Biochemist: The target is a RidA family protein, with this sequence: MRGYVAAMAKPYSDALVAPGPLLFLSGQFPVSSDGEVPGDVAGQTRQVFTNMERLLAGHGADLGDLVKITYYLRHITDLDEFRSALSDCLPRGHRPAGTLVEVSGLVDPRYLVQVEGIASLGER

The starting antibody Fv, VH and VL, is: VH: QVQLVQSGAEVKKPGASVKVSCKASGYLTIRDIIHWVRQAPGQGLEWMGYINMVLGRSKYNEKFKGKATMTSDTSASTAYMELSSLRSDDTAVYYCARGSEESAAIFYYWGQGTTVTVSS VL: DIVMTQSPSTLSASVGDRVTITCKASQSIEIFVAWYQQKPGKAPKLLISDASTLESGVPSRFSGSGSGTEFTLTISSLQPDDFATYFCQQYLRAPLTFGQGTKLEIK

Predicted complex (target, then binder):
Amino acid sequence: MRGYVAAMAKPYSDALVAPGPLLFLSGQFPVSSDGEVPGDVAGQTRQVFTNMERLLAGHGADLGDLVKITYYLRHITDLDEFRSALSDCLPRGHRPAGTLVEVSGLVDPRYLVQVEGIASLGER
Amino acid sequence: QVQLVQSGAEVKKPGASVKVSCKASGYLTIRDIIHWVRQAPGQGLEWMGYINMVLGRSKYNEKFKGKATMTSDTSASTAYMELSSLRSDDTAVYYCARGSEESAAIFYYWGQGTTVTVSS
Amino acid sequence: DIVMTQSPSTLSASVGDRVTITCKASQSIEIFVAWYQQKPGKAPKLLISDASTLESGVPSRFSGSGSGTEFTLTISSLQPDDFATYFCQQYLRAPLTFGQGTKLEIK
């Protein structure tokens, strides 16, 4: 009976109720402040989340405050590599609402991933 | 201009607690974050954490979790840091510091420092 | 945690000298480094942000450079007011961390 392999918790919630105020993050590109773009989707994913983390910190927030994330992938064939890198970026057990899509292009042909999000800054 | 004015020096015995205040001049906004930085005698600077003055949200350096508690009184424009179960190695100058609207993690404004001395 | 290592710990120099203080990060911090000056009994004062941006009111003899893991603070011609302790600070991610400091002393 193989039907009871424990399902891995999915990396997102189907719905969340979150208190305001809300912080809306513009889409983050996988480029560092010194102009470097990592060569693979794993490195680009880490860079995007570094950029998001810095932006959140400027508002007294962190990645654990994200309630909605939208992921834009250039190539759906990168999905497994992307998900592996993503699991290292998000706080353990944190499951924001999520959307992931393949797009026909990003603004720079070097970009393999772009991520936008919404954070809840509610009290405590 | 922005000023951060801290409470005066404290001398405490081991096992006591102390609460340091930091009063900010001017109007507070949702982006007003106060950091706490300590400097032991003859030593460098050590970031302890921050508090958002309006939202009451805080983030601690893991090293100081359980030692420090950061709170705020938004109506008084005042941040507080309480140190519990004081030991002699808690002897230090404690600074509050504030960034700018563009850069909350760079310390443009510093309080004058509060010396806490813990002696047995 | 990102460790910031400054060198030298102490630097002896004369008025008019050019001095350089180095800060190394244990991992890339891009350009997110600030430099502070601290005189005895006083709070630190911000000199440089984003590795190379000179803050308003800071004399032009101060300059900063670097990206990634290595950063320098340079004073092109020391003045009497420059004898102090200098700290670098990274602000890429929490916990925010400082270098251990460089004491600049008169020779």
């Amino acid at each position: 009976m193989r039907g009871y392999v424990a399902a891995m918790a999915k990396p997102y919630s189907d719905a969340l109720v979150a208190p305001g105020p809300l912080l809306f993050l513009s889409g983050q590109f996988p480029v560092s402040s010194d102009g470097e773009v990592p060569g693979d989707v794993a490195g680009q994913t880490r860079q995007v989340f570094t950029n998001m983390e810095r932006l959140l910190a400027g508002h007294g927030a962190d990645l654990g405050d994200l309630v909605k994330i939208t992921y834009y992938l250039r190539h759906i064939t990168d999905l497994d590599e992307f998900r592996s890198a993503l699991s290292d970026c998000l706080p353990r057990g944190h499951r924001p609402a999520g959307t992931l899509v393949e797009v026909s292009g990003l603004v720079d042909p070097r970009y393999l991933v772009q991520v936008e999000g919404i954070a809840s800054l509610g009290e405590r | 201009q922005v000023q951060l004015v801290q409470s005066g020096a404290e001398v405490k015995k081991p096992g006591a607690s102390v609460k340091v205040s930091c009063k900010a001049s001017g109007y507070l906004t949702i982006r007003d974050i106060i950091h706490w930085v300590r400097q032991a005698p003859g030593q460098g600077l050590e970031w302890m954490g921050y508090i958002n003055m309006v939202l009451g949200r805080s983030k601690y350096n893991e090293k100081f979790k359980g030692k420090a508690t950061m709170t705020s009184d938004t109506s008084a424009s005042t941040a507080y840091m309480e140190l519990s179960s004081l030991r002699s190695d808690d002897t230090a100058v404690y600074y509050c510091a504030r960034g700018s609207e563009e850069s909350a993690a760079i310390f443009y404004y510093w309080g004058q420092g509060t010396t806490v001395t813990v002696s047995s | 945690d990102i460790v910031m290592t400054q060198s030298p710990s102490t630097l002896s120099a004369s008025v008019g000298d050019r001095v350089t203080i180095t800060c190394k990060a244990s991992q890339s911090i891009e350009i997110f480094v600030a430099w502070y000056q601290q005189k005895p009994g006083k709070a630190p004062k911000l000199l440089i942000s984003d590795a190379s941006t000179l803050e308003s009111g800071v004399p032009s003899r101060f300059s900063g450079s670097g990206s990634g893991t290595e950063f320098t603070l340079t004073i092109s011609s020391l003045q009497p007011d420059d004898f102090a302790t200098y700290f670098c600070q990274q602000y890429l991610r929490a916990p925010l961390t400082f270098g251990q400091g460089t004491k600049l002393e008169i020779k």

Structural biologist: All the structures and binding effects we discuss come from computation rather than measurement.

Biochemist: Numbering each chain sequentially, take VH A104->L + VL L92->S. What do the original residues touch, and how does the mutant fare?

Structural biologist: VH A104, in CDR-H3, rests against target G58, and VL L92, in CDR-L3, against target T50, both helical residues. The mutant is predicted to bind far worse than its parent, the starting design. It has no reliable placement on the target, so its contacts are unknown. Serine may give up useful nonpolar packing, but either substitution could be responsible.

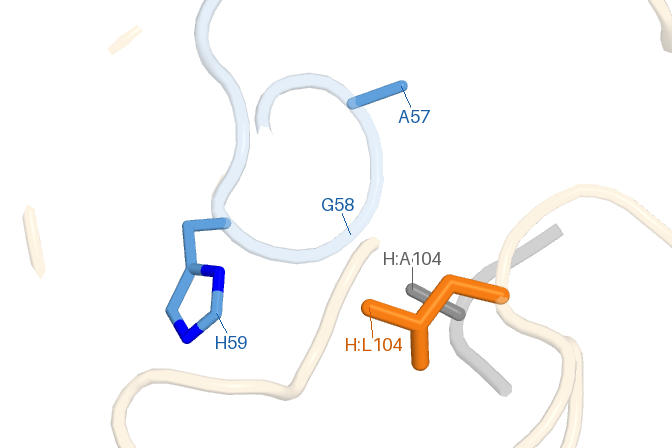
VH A104->L near target A57, G58 and H59, with the old side chain gray, the new one orange and target residues blue. Dashes in these pictures mark polar contacts in a single prediction; only those that persist from model to model count as bonds in the text.

Biochemist: What about VL E30->N + VL F32->E, in CDR-L1?

Structural biologist: VL E30 lies against target S32 and hydrogen-bonds to S33 and Q47, while VL F32 contacts target S33 and R54. Predicted affinity is much lower, so the parent stays. The binding geometry is uncertain, but removing both a well-connected carboxylate and an aromatic surface plausibly undermines this loop's fit.

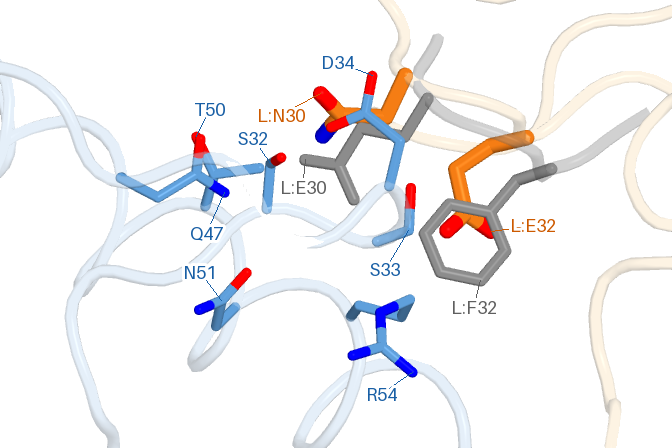
VL E30->N + VL F32->E, with target residues including S32, S33, Q47 and R54.

Biochemist: And VH R31->N + VL L92->Y?

Structural biologist: VH R31, in CDR-H1, touches target H59 and hydrogen-bonds to it; VL L92 meets target T50. The pair is predicted to be severely damaging and is dropped. No dependable complex emerges. Asparagine may be too short or tyrosine poorly accommodated, and I cannot separate those possibilities.

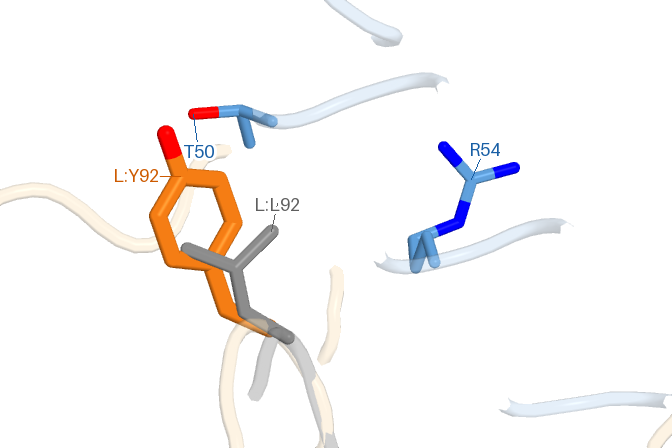
VL L92->Y overlaid on the parent's pose, beside target T50 and R54.

Biochemist: How does VH I30->Y + VL I31->Y compare?

Structural biologist: VH I30, in CDR-H1, has no lasting target contact. VL I31, in CDR-L1, leans on target S33 and hydrogen-bonds to it through its own backbone. This mutant is predicted to bind much worse, and the parent stands. The larger rings might crowd the interface, though without a trustworthy pose that is a guess.

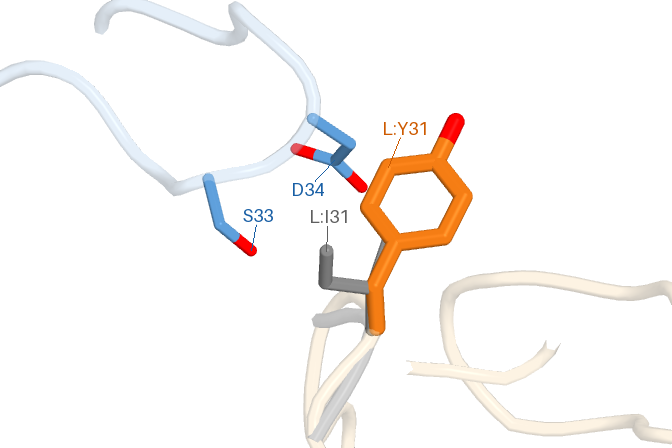
VL I31->Y superimposed on the parent's pose, near target S33 and D34.

Biochemist: What happens with VH I30->F + VH R57->Y?

Structural biologist: Unlike VH I30, VH R57 in CDR-H2 is well connected: it forms a salt bridge with target D65, touches L121 and hydrogen-bonds to the G122 backbone. Predicted affinity is far lower, so neither substitution is kept. The new contacts cannot be assigned, but tyrosine cannot replace the positive charge facing target D65, which is a plausible cause.

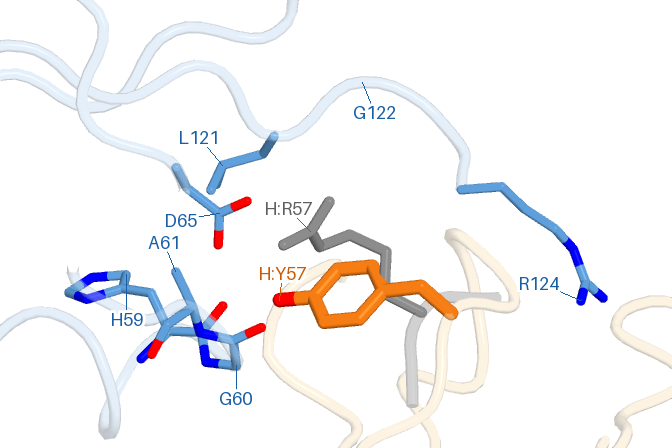
VH R57->Y overlaid on the parent's pose, with target residues including D65, L121 and G122.

Biochemist: Take VH A104->Y + VL F32->W.

Structural biologist: The alanine sits against target G58, the phenylalanine against target S33 and R54. Together the substitutions are predicted to be advantageous, and this becomes the parent. VH Y104 still meets G58, while VL W32 keeps the ring's contacts and adds a hydrogen bond to S33. Elsewhere, VL I31 reaches target D34, and VH R31 loses its hydrogen bond to target H59. Tryptophan's broad ring and NH donor may suit this polar patch, though its contribution is not isolated.

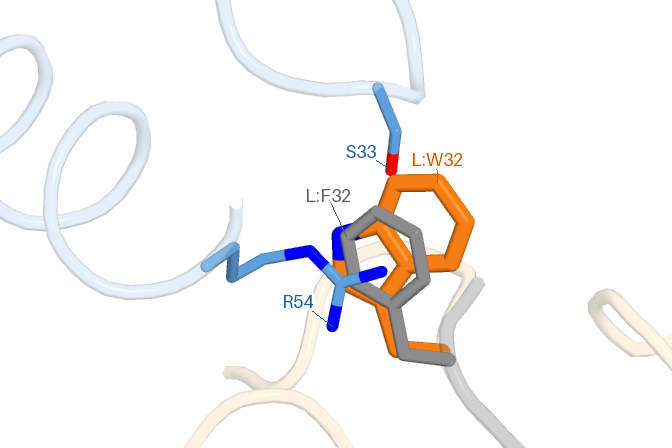
VL F32->W beside target S33 and R54.

Biochemist: What about VH S103->D + VH Y104->A, both in CDR-H3?

Structural biologist: VH S103 has no regular partner, and VH Y104 lies against target G58. Predicted affinity is higher, so both substitutions carry forward. VH D103 forms a salt bridge with target R54, and VH A104 makes a backbone-to-backbone hydrogen bond with G58. VH I33, Y50 and R57 gain contacts with target G60, although VH R31 loses packing against target H59, and the hydrogen bonds from VH R57 to target G122 and VL I31 to target S33 disappear. The new charge pair is a likely contributor, perhaps helped by the loop settling differently.

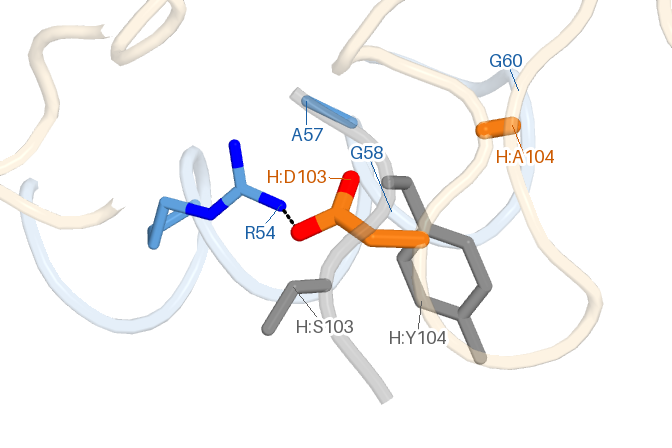
VH S103->D + VH Y104->A near target R54, A57, G58 and G60.

Biochemist: And VH A104->L + VL A94->L?

Structural biologist: VH A104 has that backbone bond to target G58; VL A94, in CDR-L3, makes no consistent contact. The mutant is predicted to bind better and becomes the parent. VH L104 preserves the bond while nestling against target G58 and H59, and VL L94 reaches target D62. VL L92 also gains packing and a backbone hydrogen bond with target R54, while VH I30 loses a contact it has by now acquired with target P21. The leucines probably fill space that alanine leaves open. VH A104->L also appears in the first mutant, so the predicted damage there may reflect VL L92->S or the different parent.

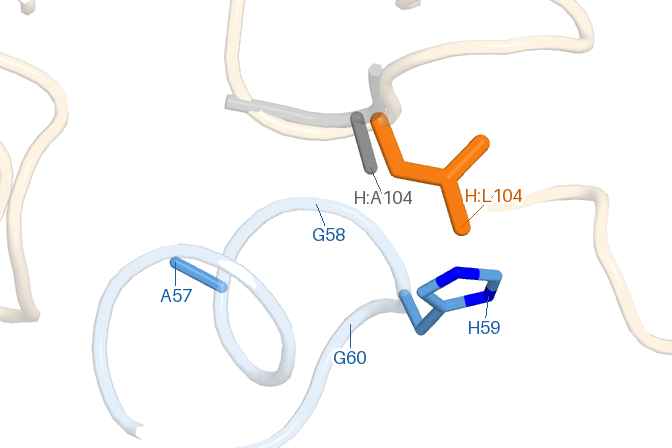
VH A104->L with target A57, G58, H59 and G60.

Biochemist: How does VH K59->H + VH L104->N fare?

Structural biologist: VH K59, in CDR-H2, forms salt bridges with target D62 and D65, and VH L104 covers target G58 and H59. The combination is predicted to be damaging, so the parent is retained. VH H59 only grazes target D62. VH N104 keeps the backbone bond and adds a hydrogen bond to the G58 backbone, but lacks leucine's packing. Other contacts go too, including VL L94 with target D62. The added hydrogen bond apparently cannot repay the lost charge pairing and packing.

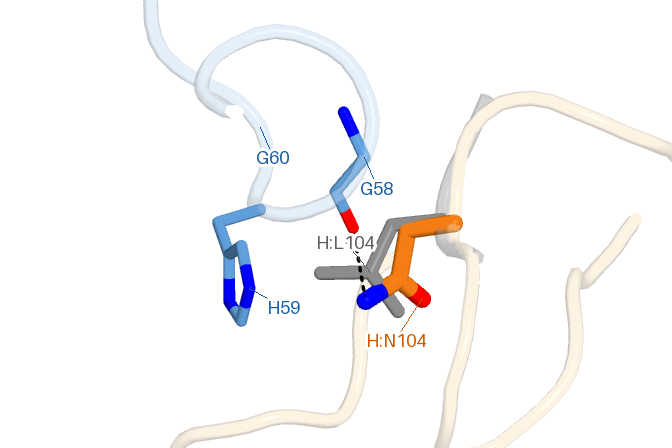
VH L104->N near target G58, H59 and G60.

Biochemist: What of VH E101->D + VL V33->L?

Structural biologist: These sit in CDR-H3 and CDR-L1 respectively, and neither steadily touches the target. The pair is predicted to be tolerated, with essentially no change, and the parent stays. The new residues find no steady partner either, which probably explains why these conservative substitutions matter so little.

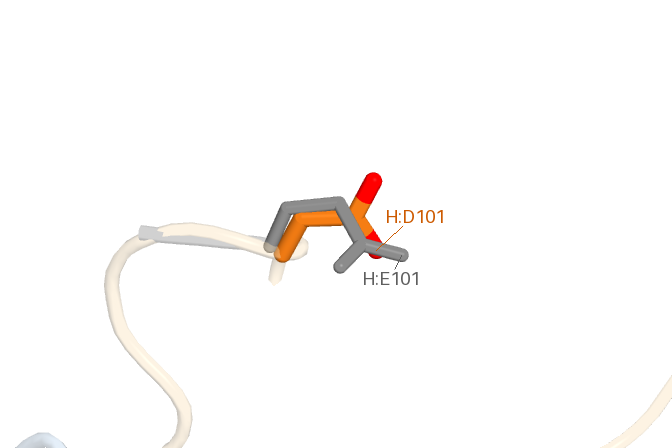
VH E101->D, with no target residue near enough to show.

Biochemist: Consider VH D103->S + VL L92->F.

Structural biologist: VH D103 pairs with the charge of target R54. VL L92 contacts target T50 and R54 and shares a backbone hydrogen bond with the latter. Predicted affinity is lower, and the mutant is set aside. VL F92 keeps similar contacts, but VH S103 has no lasting partner. Despite some gains elsewhere, VH K59 loses its bridge to target D65 and VH L104 its backbone bond to target G58. I suspect the missing aspartate, although phenylalanine's bulk could also shift the fit.

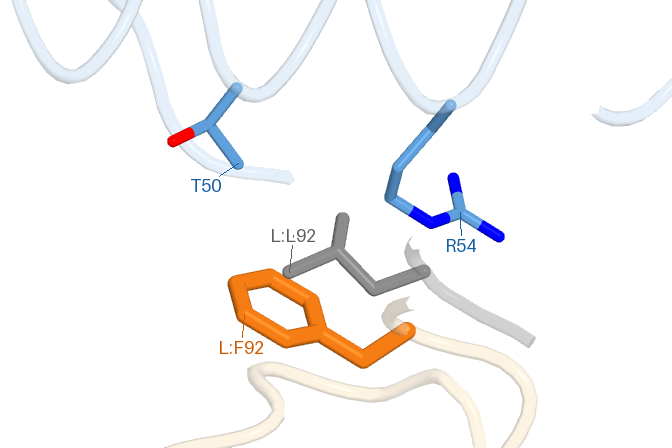
VL L92->F beside target T50 and R54.

Biochemist: What does VH Y50->F do alone?

Structural biologist: This CDR-H2 tyrosine rests on target G60 and hydrogen-bonds to its backbone. Removing the hydroxyl is predicted to be advantageous, giving a new parent. VH F50 still rests on G60 without the bond, and packing is lost between VH I33 and target G60, VH L55 and target L121, and VH A105 and target A57. The contacts therefore do not explain the gain. Possibly burying the hydroxyl costs more than its hydrogen bond returns.

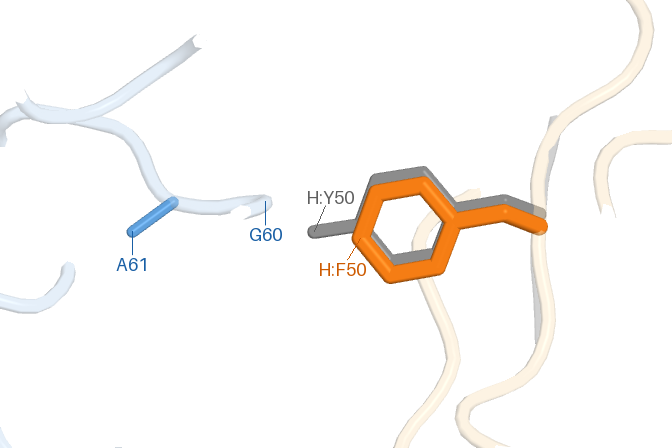
VH Y50->F near target G60 and A61.

Biochemist: And VH F50->Y + VL I31->L?

Structural biologist: VH F50 touches target G60, and VL I31 touches target S33. This mutant is predicted to bind worse, so the parent stands. VH Y50 regains its hydrogen bond, VL L31 still meets S33, and VH I33, R57 and A105 pick up contacts. Again the contacts do not account for the result, but it agrees with a preference for phenylalanine at VH 50. The leucine's share is unknown.

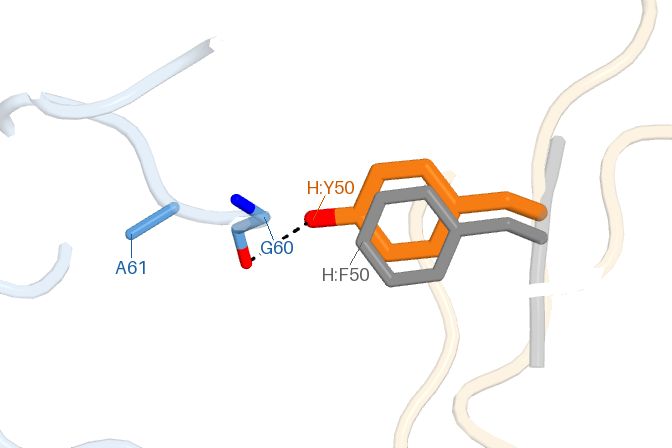
VH F50->Y near target G60 and A61.

Biochemist: What about VH R31->K?

Structural biologist: VH R31 hydrogen-bonds to target H59 in this parent. Predicted affinity is about the same with lysine, and arginine is kept. VH K31 has no persistent target contact, suggesting that this hydrogen bond contributes little.

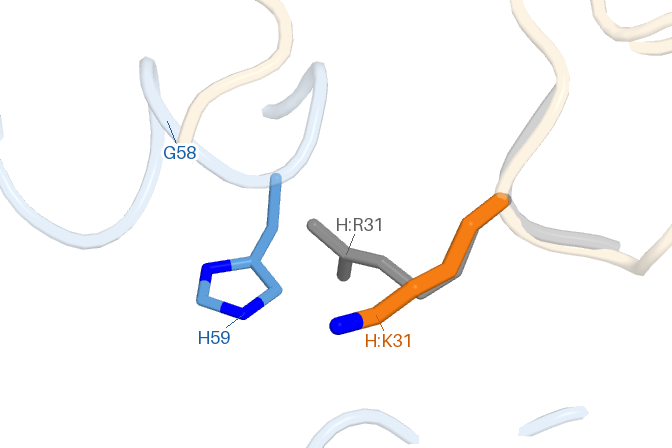
VH R31->K beside target G58 and H59.

Biochemist: Which design comes out best overall?

Structural biologist: The current parent, which carries VH Y50->F + VH S103->D + VH A104->L + VL F32->W + VL A94->L. It is predicted to bind far better than the start, with a confidently modelled interface. Its sequence is: VH: QVQLVQSGAEVKKPGASVKVSCKASGYLTIRDIIHWVRQAPGQGLEWMGFINMVLGRSKYNEKFKGKATMTSDTSASTAYMELSSLRSDDTAVYYCARGSEEDLAIFYYWGQGTTVTVSS VL: DIVMTQSPSTLSASVGDRVTITCKASQSIEIWVAWYQQKPGKAPKLLISDASTLESGVPSRFSGSGSGTEFTLTISSLQPDDFATYFCQQYLRLPLTFGQGTKLEIK

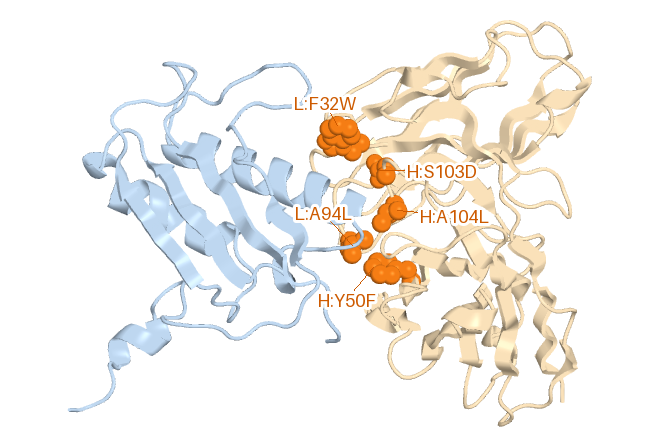
The whole final complex, with the target pale blue, the binder pale orange and side chains that differ from the start as orange spheres.

Biochemist: So what does this target want from a binder?

Structural biologist: The predictions favor complementary charges: aspartate at VH 103 for target R54, and basic residues at VH 57 and 59 for the acidic patch of target D62 and D65. VL R93 also pairs with target E53, though no mutant probes it.

Around those charges they favor close packing, with leucine at VH 104 against target G58 and H59, leucine at VL 92 against target T50 and R54, and phenylalanine at VH 50 over target G60. In CDR-L1, they favor VL W32 against target S33 and R54, VL I31 beside S33, and VL E30 hydrogen-bonding to S33 and Q47. The role of VL L94 is less clear, since its contact does not persist in the final model.

They argue against removing the salt bridges, replacing packing residues with small or charged polar ones, or restoring the hydroxyl at VH 50, and an extra hydrogen bond or a bigger ring does not guarantee a gain. Most of these preferences rest on paired substitutions; only at VH 50 is a predicted improvement traced to a single change.